Interviewer: The target is Family with sequence similarity 72 member B, from Electrophorus, and the starting design is a 91-residue minibinder.

Target: MSTSSFKNKCVSQVNCVYCDSLLCTRGMKAVLLADTEIELFSTDLPPNRTVDFVAGCYSTESCKCKLRDIACLKCGNIVGYHVVAPCKPCLLSCNNGHFWMFNSEAVSTVNRLDASGLNLLLWGDLPELEGSEDESPDSLSEEEYLR

Starting design: NNFHMYLIYVRVFFAALDQVWGEEEWQRRLGNVPIIPGFLPPGVKLPEIKTFEDLEREMRKDLRKLFPNITEEELEELMRKAREEWDRLMQ

This is the structural model for those sequences.
Amino acid sequence: MSTSSFKNKCVSQVNCVYCDSLLCTRGMKAVLLADTEIELFSTDLPPNRTVDFVAGCYSTESCKCKLRDIACLKCGNIVGYHVVAPCKPCLLSCNNGHFWMFNSEAVSTVNRLDASGLNLLLWGDLPELEGSEDESPDSLSEEEYLR
Amino acid sequence: NNFHMYLIYVRVFFAALDQVWGEEEWQRRLGNVPIIPGFLPPGVKLPEIKTFEDLEREMRKDLRKLFPNITEEELEELMRKAREEWDRLMQ
Repeated sequence: MSTSSFKNKCVSQVNCVYCDSLLCTRGMKAVLLADTEIELFSTDLPPNRTVDFVAGCYSTESCKCKLRDIACLKCGNIVGYHVVAPCKPCLLSCNNGHFWMFNSEAVSTVNRLDASGLNLLLWGDLPELEGSEDESPDSLSEEEYLR
Repeated sequence: NNFHMYLIYVRVFFAALDQVWGEEEWQRRLGNVPIIPGFLPPGVKLPEIKTFEDLEREMRKDLRKLFPNITEEELEELMRKAREEWDRLMQ
């Protein structure tokens, strides 16, 4: 069942732990229900020119999602994965709509501040996404992703 | 075949939270850390759930981890609501 209160969650800046390059400015910390010791940072848009796919698509033992690892474009280390083709049960249970994941062990993060510099930036403060173009601030356009 | 039962657990887990606290309150109690049920990376082993007792054991562990200030009264009420949802789904 989807939740509507992610708007109050902090937005994180996500950097590669190995080389400190910026990976993403729209991170959302998350914990897996399947194993609550595993933490991730998810994001809604393709990281803008900061990661690249490595190897081919794969499935996991637990479900039939098709995943693909992503690596830091600057240093080449694996930093997470992308859900290329979600299986139906995972798609139906998805609660934040994010398909890009950074492994918390591969990144360092800070919570971002709002424009005033006085308060934490929240997901509800972010501009609504409107028909992304190739000029999007994220590293991969939705057009590139879908092709 | 554990994935089907894991999805039952996901359903029961969030139904109990919604009924006892409501979405606004349990999201507030989680603070900045949302829980995601799917899109699992490689190497994640699903919990083995065959009976409600299995689900209860896993859910108590997860609730104490995710809500470290949870009281025993709250935990028991969540388990009662989890049983109700389990019974509804498994009939």

How does it sit?

Designer: Nothing here is measured: structures and binding effects are all computed. The binder's short strand, residues 34 to 36, pairs with the target's V31 and L33. The following loop sets binder F39 into a hydrophobic pocket. Helix 1 covers the target's L33, A34 and P89, helix 2 reaches its S5 and K9, and helix 3 meets its T36 and E37. This is the first working design.

Interviewer: The opening round tries F13L, in helix 1. What happens?

Designer: The modelled interface deteriorates. Leucine still touches the target's L33, but the broader phenylalanine ring may cover it better.

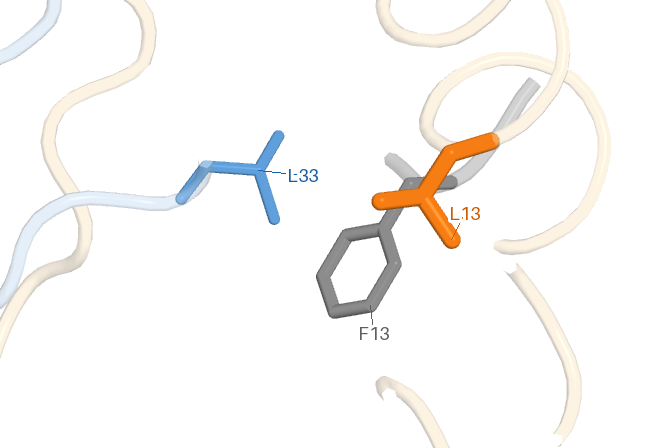
Binder mutation F13L beside target L33, with the old side chain gray, the new one orange and target residues blue. In every panel, a dashed line is a polar contact in that particular model; the description keeps to bonds found in a majority of the models.

Interviewer: And F3W with Y6Q, in the same helix?

Designer: Predicted affinity falls sharply. Tryptophan keeps the target's P89 and reaches K64, but leaves S62, C63 and C90. Glutamine gives up the tyrosine's hydrogen bond to the backbone of target A34. Either mutation could be responsible.

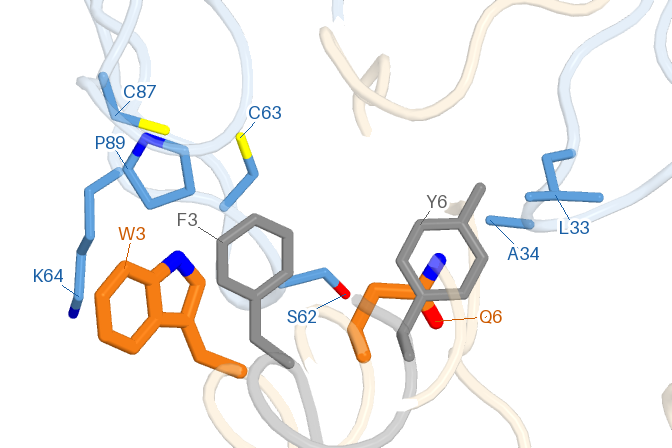
F3W and Y6Q with target A34, S62, C63, K64 and P89.

Interviewer: What about F13L together with the loop mutation K45V?

Designer: The pair is predicted to destabilize the complex. Binder K45 only grazes target A34, and valine finds no lasting partner. Leucine again meets target L33, and since F13L loses ground alone, it may explain this result too.

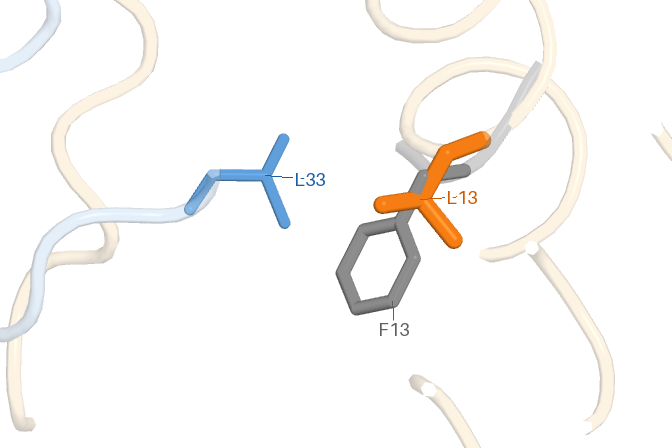
F13L beside target L33.

Interviewer: How does F39L do, in the loop after the strand?

Designer: Predicted affinity is about level. Leucine loses the target's C65, P86 and L91, but still fits against V83, F99 and M101, and the backbone hydrogen bond to target Y81 survives. The ring seems dispensable.

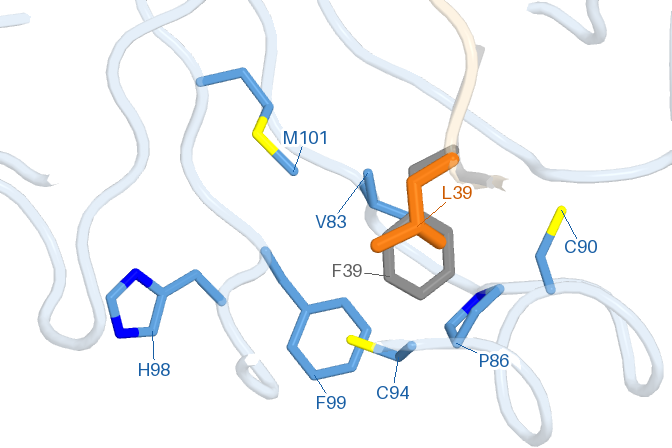
F39L among target V83, C90, F99 and M101.

Interviewer: And Q27W, in helix 2?

Designer: The modelled interface holds steady. Tryptophan trades glutamine's side-chain hydrogen bond to target K9 for wider packing, including target F6 and N95. Those effects may cancel.

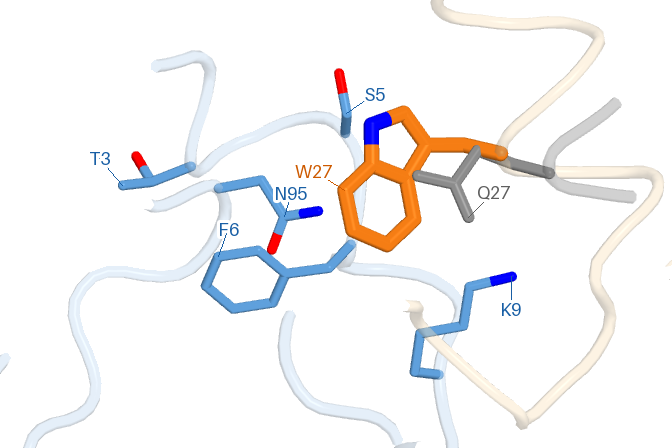
Q27W near target S5, F6, K9 and N95.

Interviewer: Back in helix 1, what does Y9E do?

Designer: Predicted affinity falls. Tyrosine rests against the target's L33, whereas glutamate makes no stable contact. A charged side chain is probably a poor cover for that leucine.

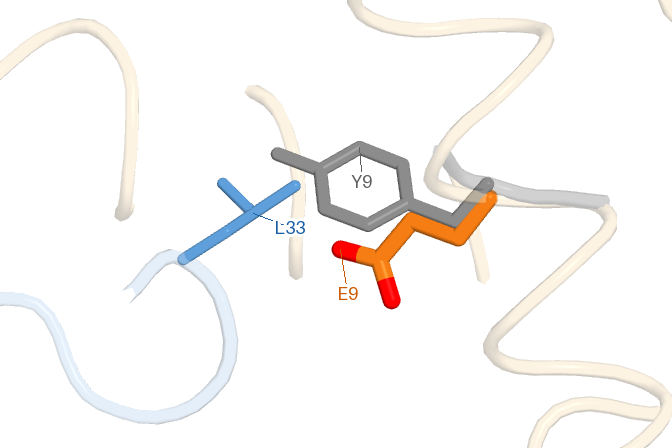
Y9E beside target L33.

Interviewer: What comes of F39I?

Designer: No clear shift in predicted stability. Isoleucine retains the target's C65, V83, C90 and F99, plus the backbone bond to Y81. Partial filling of the pocket again appears sufficient.

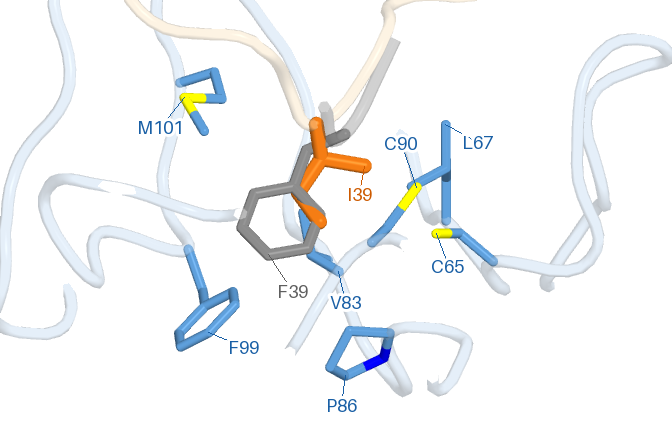
F39I among target C65, V83, C90 and F99.

Interviewer: Now V33G, just before the strand, with F39D?

Designer: Predicted affinity stays about the same. Glycine sheds valine's packing on target K29, A30 and V31 but gains a backbone hydrogen bond with K29. Aspartate keeps only target V83 and the Y81 bond. The contacts don't explain why losing so much packing is tolerated.

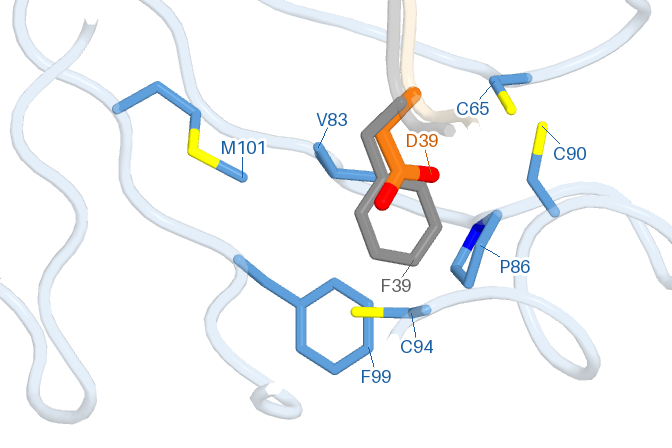
F39D among target V83, C90, F99 and M101.

Interviewer: How about F3L with the loop mutation N32G?

Designer: The modelled interface deteriorates badly. Of phenylalanine's partners, leucine holds only target C63. Glycine loses asparagine's hydrogen bond to the backbone of target C10 and may loosen the loop. Their shares of the damage can't be separated.

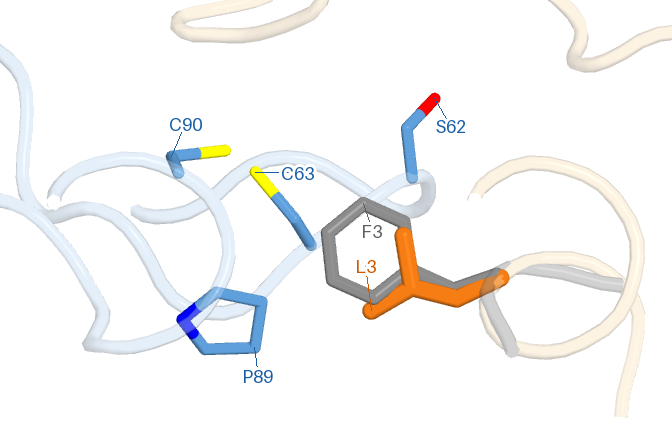
F3L near target S62, C63, P89 and C90.

Interviewer: And F39L with L46V, further along the same loop?

Designer: They leave predicted stability essentially unchanged. L39 occupies the pocket much as before, while the shorter V46 merely brushes target S62, suggesting that contact matters little. The starting sequence is still the working design.

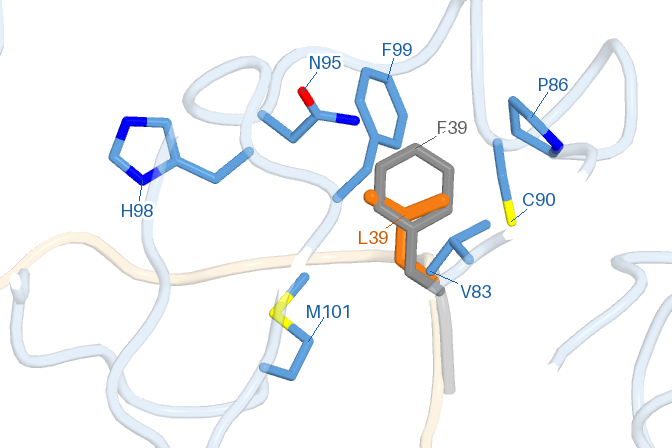
F39L among target V83, C90, F99 and M101.

Interviewer: What does V33M do?

Designer: It is predicted to stabilize the complex, and joins the working design. Methionine keeps valine's packing on target K29, A30 and V31 and extends to E39. A longer, flexible side chain probably lies better across these target strands.

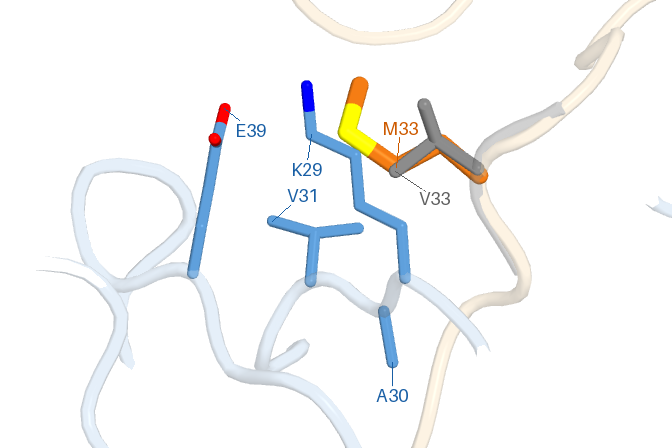
V33M with target K29, A30, V31 and E39.

Interviewer: On that background, Q27M?

Designer: Predicted affinity hardly moves. Methionine drops the hydrogen bonds to target K9 and settles against target F6, so nonpolar contact may compensate. Q27 stays.

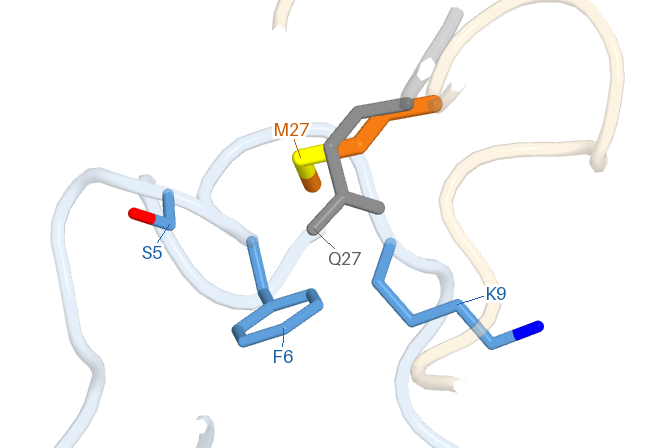
Q27M near target S5, F6 and K9.

Interviewer: What about E23P in helix 2, with I36Y in the strand?

Designer: They are predicted to destabilize the complex severely. Proline loses glutamate's hydrogen bond to target S5 and may distort the helix; nearby binder Q27 and G31 also release target K9. Tyrosine keeps the strand pairing and adds hydrogen bonds to target S42 and N96, but leaves L32. Neither mutation can be blamed alone.

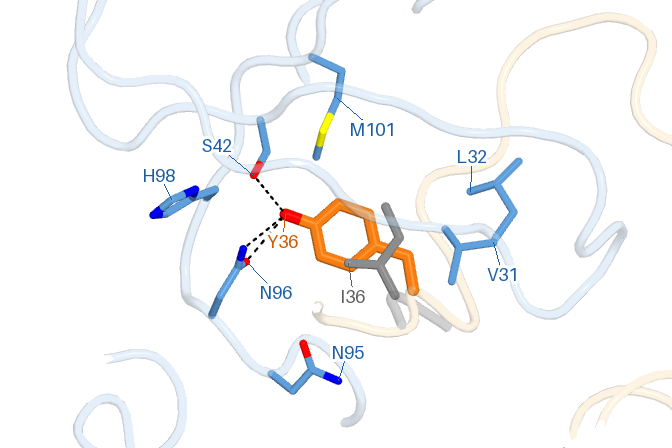
I36Y among target L32, S42, N96 and M101.

Interviewer: And T51N, in the loop before helix 3?

Designer: The modelled interface is unaffected. Neither side chain has a persistent target contact, so T51 remains.

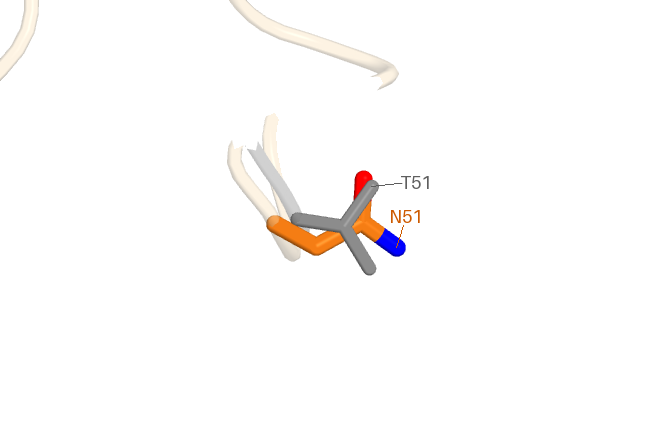
T51N, with no target residue near enough to draw.

Interviewer: How do P34S in the strand and D62N in helix 3 fare?

Designer: Predicted affinity rises, and both enter the working design. Unlike proline, serine has a backbone NH and a hydroxyl, and it now bonds to the backbone of target K29 through both main chain and side chain, while still pairing with V31. Binder N62 keeps aspartate's bond to target T36 and removes a negative charge near target E37. Extended strand pairing is a plausible cause, though neither mutation appears alone.

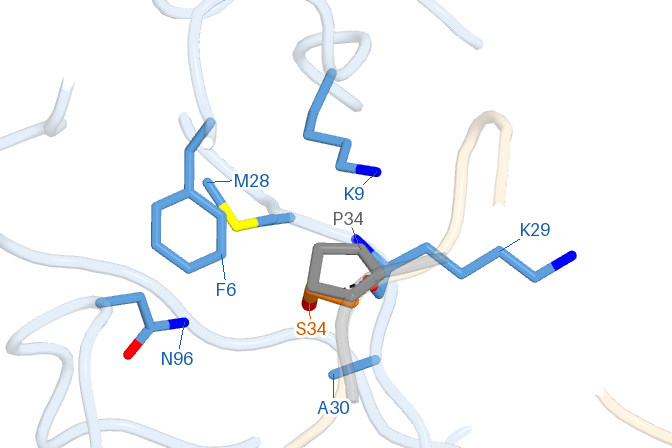
P34S with target F6, K9, M28 and K29.

Interviewer: Then F3Y with L66V, in helices 1 and 3?

Designer: Predicted stability is much the same. Tyrosine preserves the ring's packing on target S62, C63 and P89. At binder position 66, both side chains only skim target V31 and T36. Neither mutation is kept.

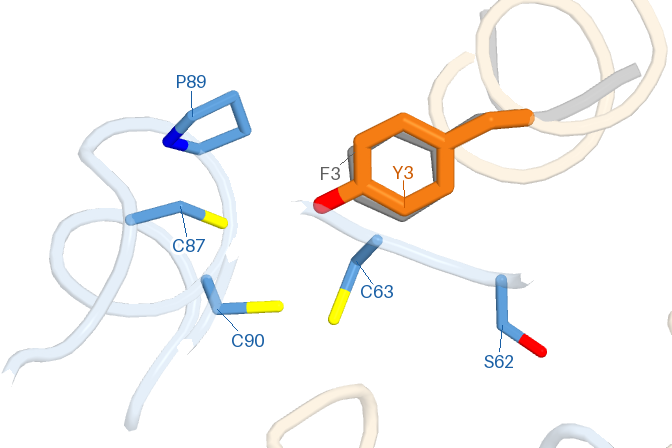
F3Y near target S62, C63 and P89.

Interviewer: What about N32S?

Designer: Predicted affinity holds level. Serine still touches target C10 but loses the hydrogen bond to its backbone, which therefore seems optional.

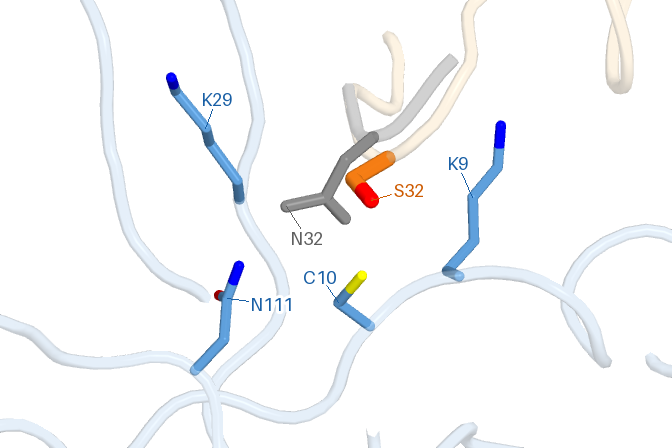
N32S near target K9 and C10.

Interviewer: And the neighbouring mutations N32F and M33Y?

Designer: The modelled interface neither improves nor deteriorates appreciably. Phenylalanine exchanges the bond to target C10 for packing on K9, C10 and L120. Tyrosine adds hydrogen bonds to target K29 and E39. The extra contacts bring no evident gain, so the working design stands.

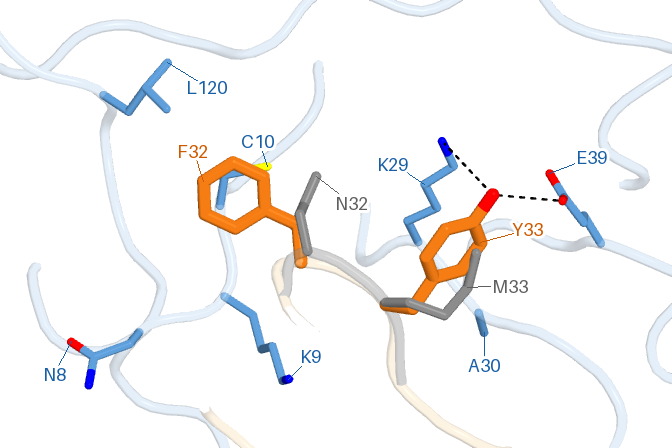
N32F and M33Y with target K9, C10, K29, E39 and L120.

Interviewer: Which design is best overall?

Designer: The one carrying V33M, P34S and D62N. Its modelled interface is confident and greatly improved over the start.

Final design: NNFHMYLIYVRVFFAALDQVWGEEEWQRRLGNMSIIPGFLPPGVKLPEIKTFEDLEREMRKNLRKLFPNITEEELEELMRKAREEWDRLMQ

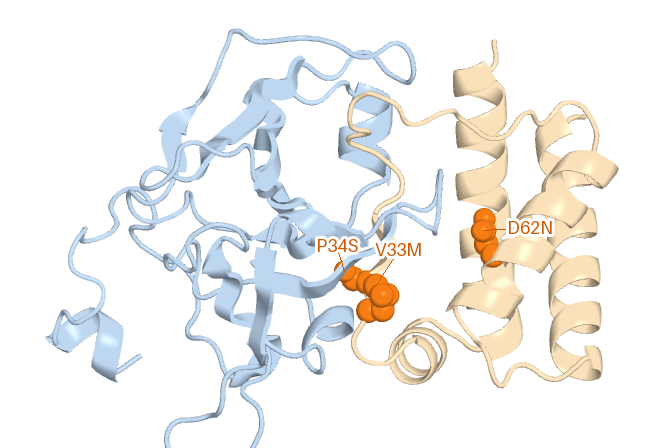
The final complex, with the target pale blue, the binder pale orange and side chains that differ from the start as orange spheres.

Interviewer: What does this target want from a binder?

Designer: The predictions favor a strand paired with target K29, V31 and L33, with methionine at binder position 33 and serine at 34, the latter supported only alongside N62. They favor aromatic residues at binder positions 9 and 13 over target L33 and, less certainly, phenylalanine or tyrosine at 3 against target P89 and tyrosine at 6 by target A34.

Binder positions 27, 32 and 39 tolerate variety, although every variant at 39 keeps its backbone bond to target Y81. The predictions argue against glutamate at binder position 9, leucine at 13, and the pairs F3W with Y6Q, F3L with N32G, and E23P with I36Y.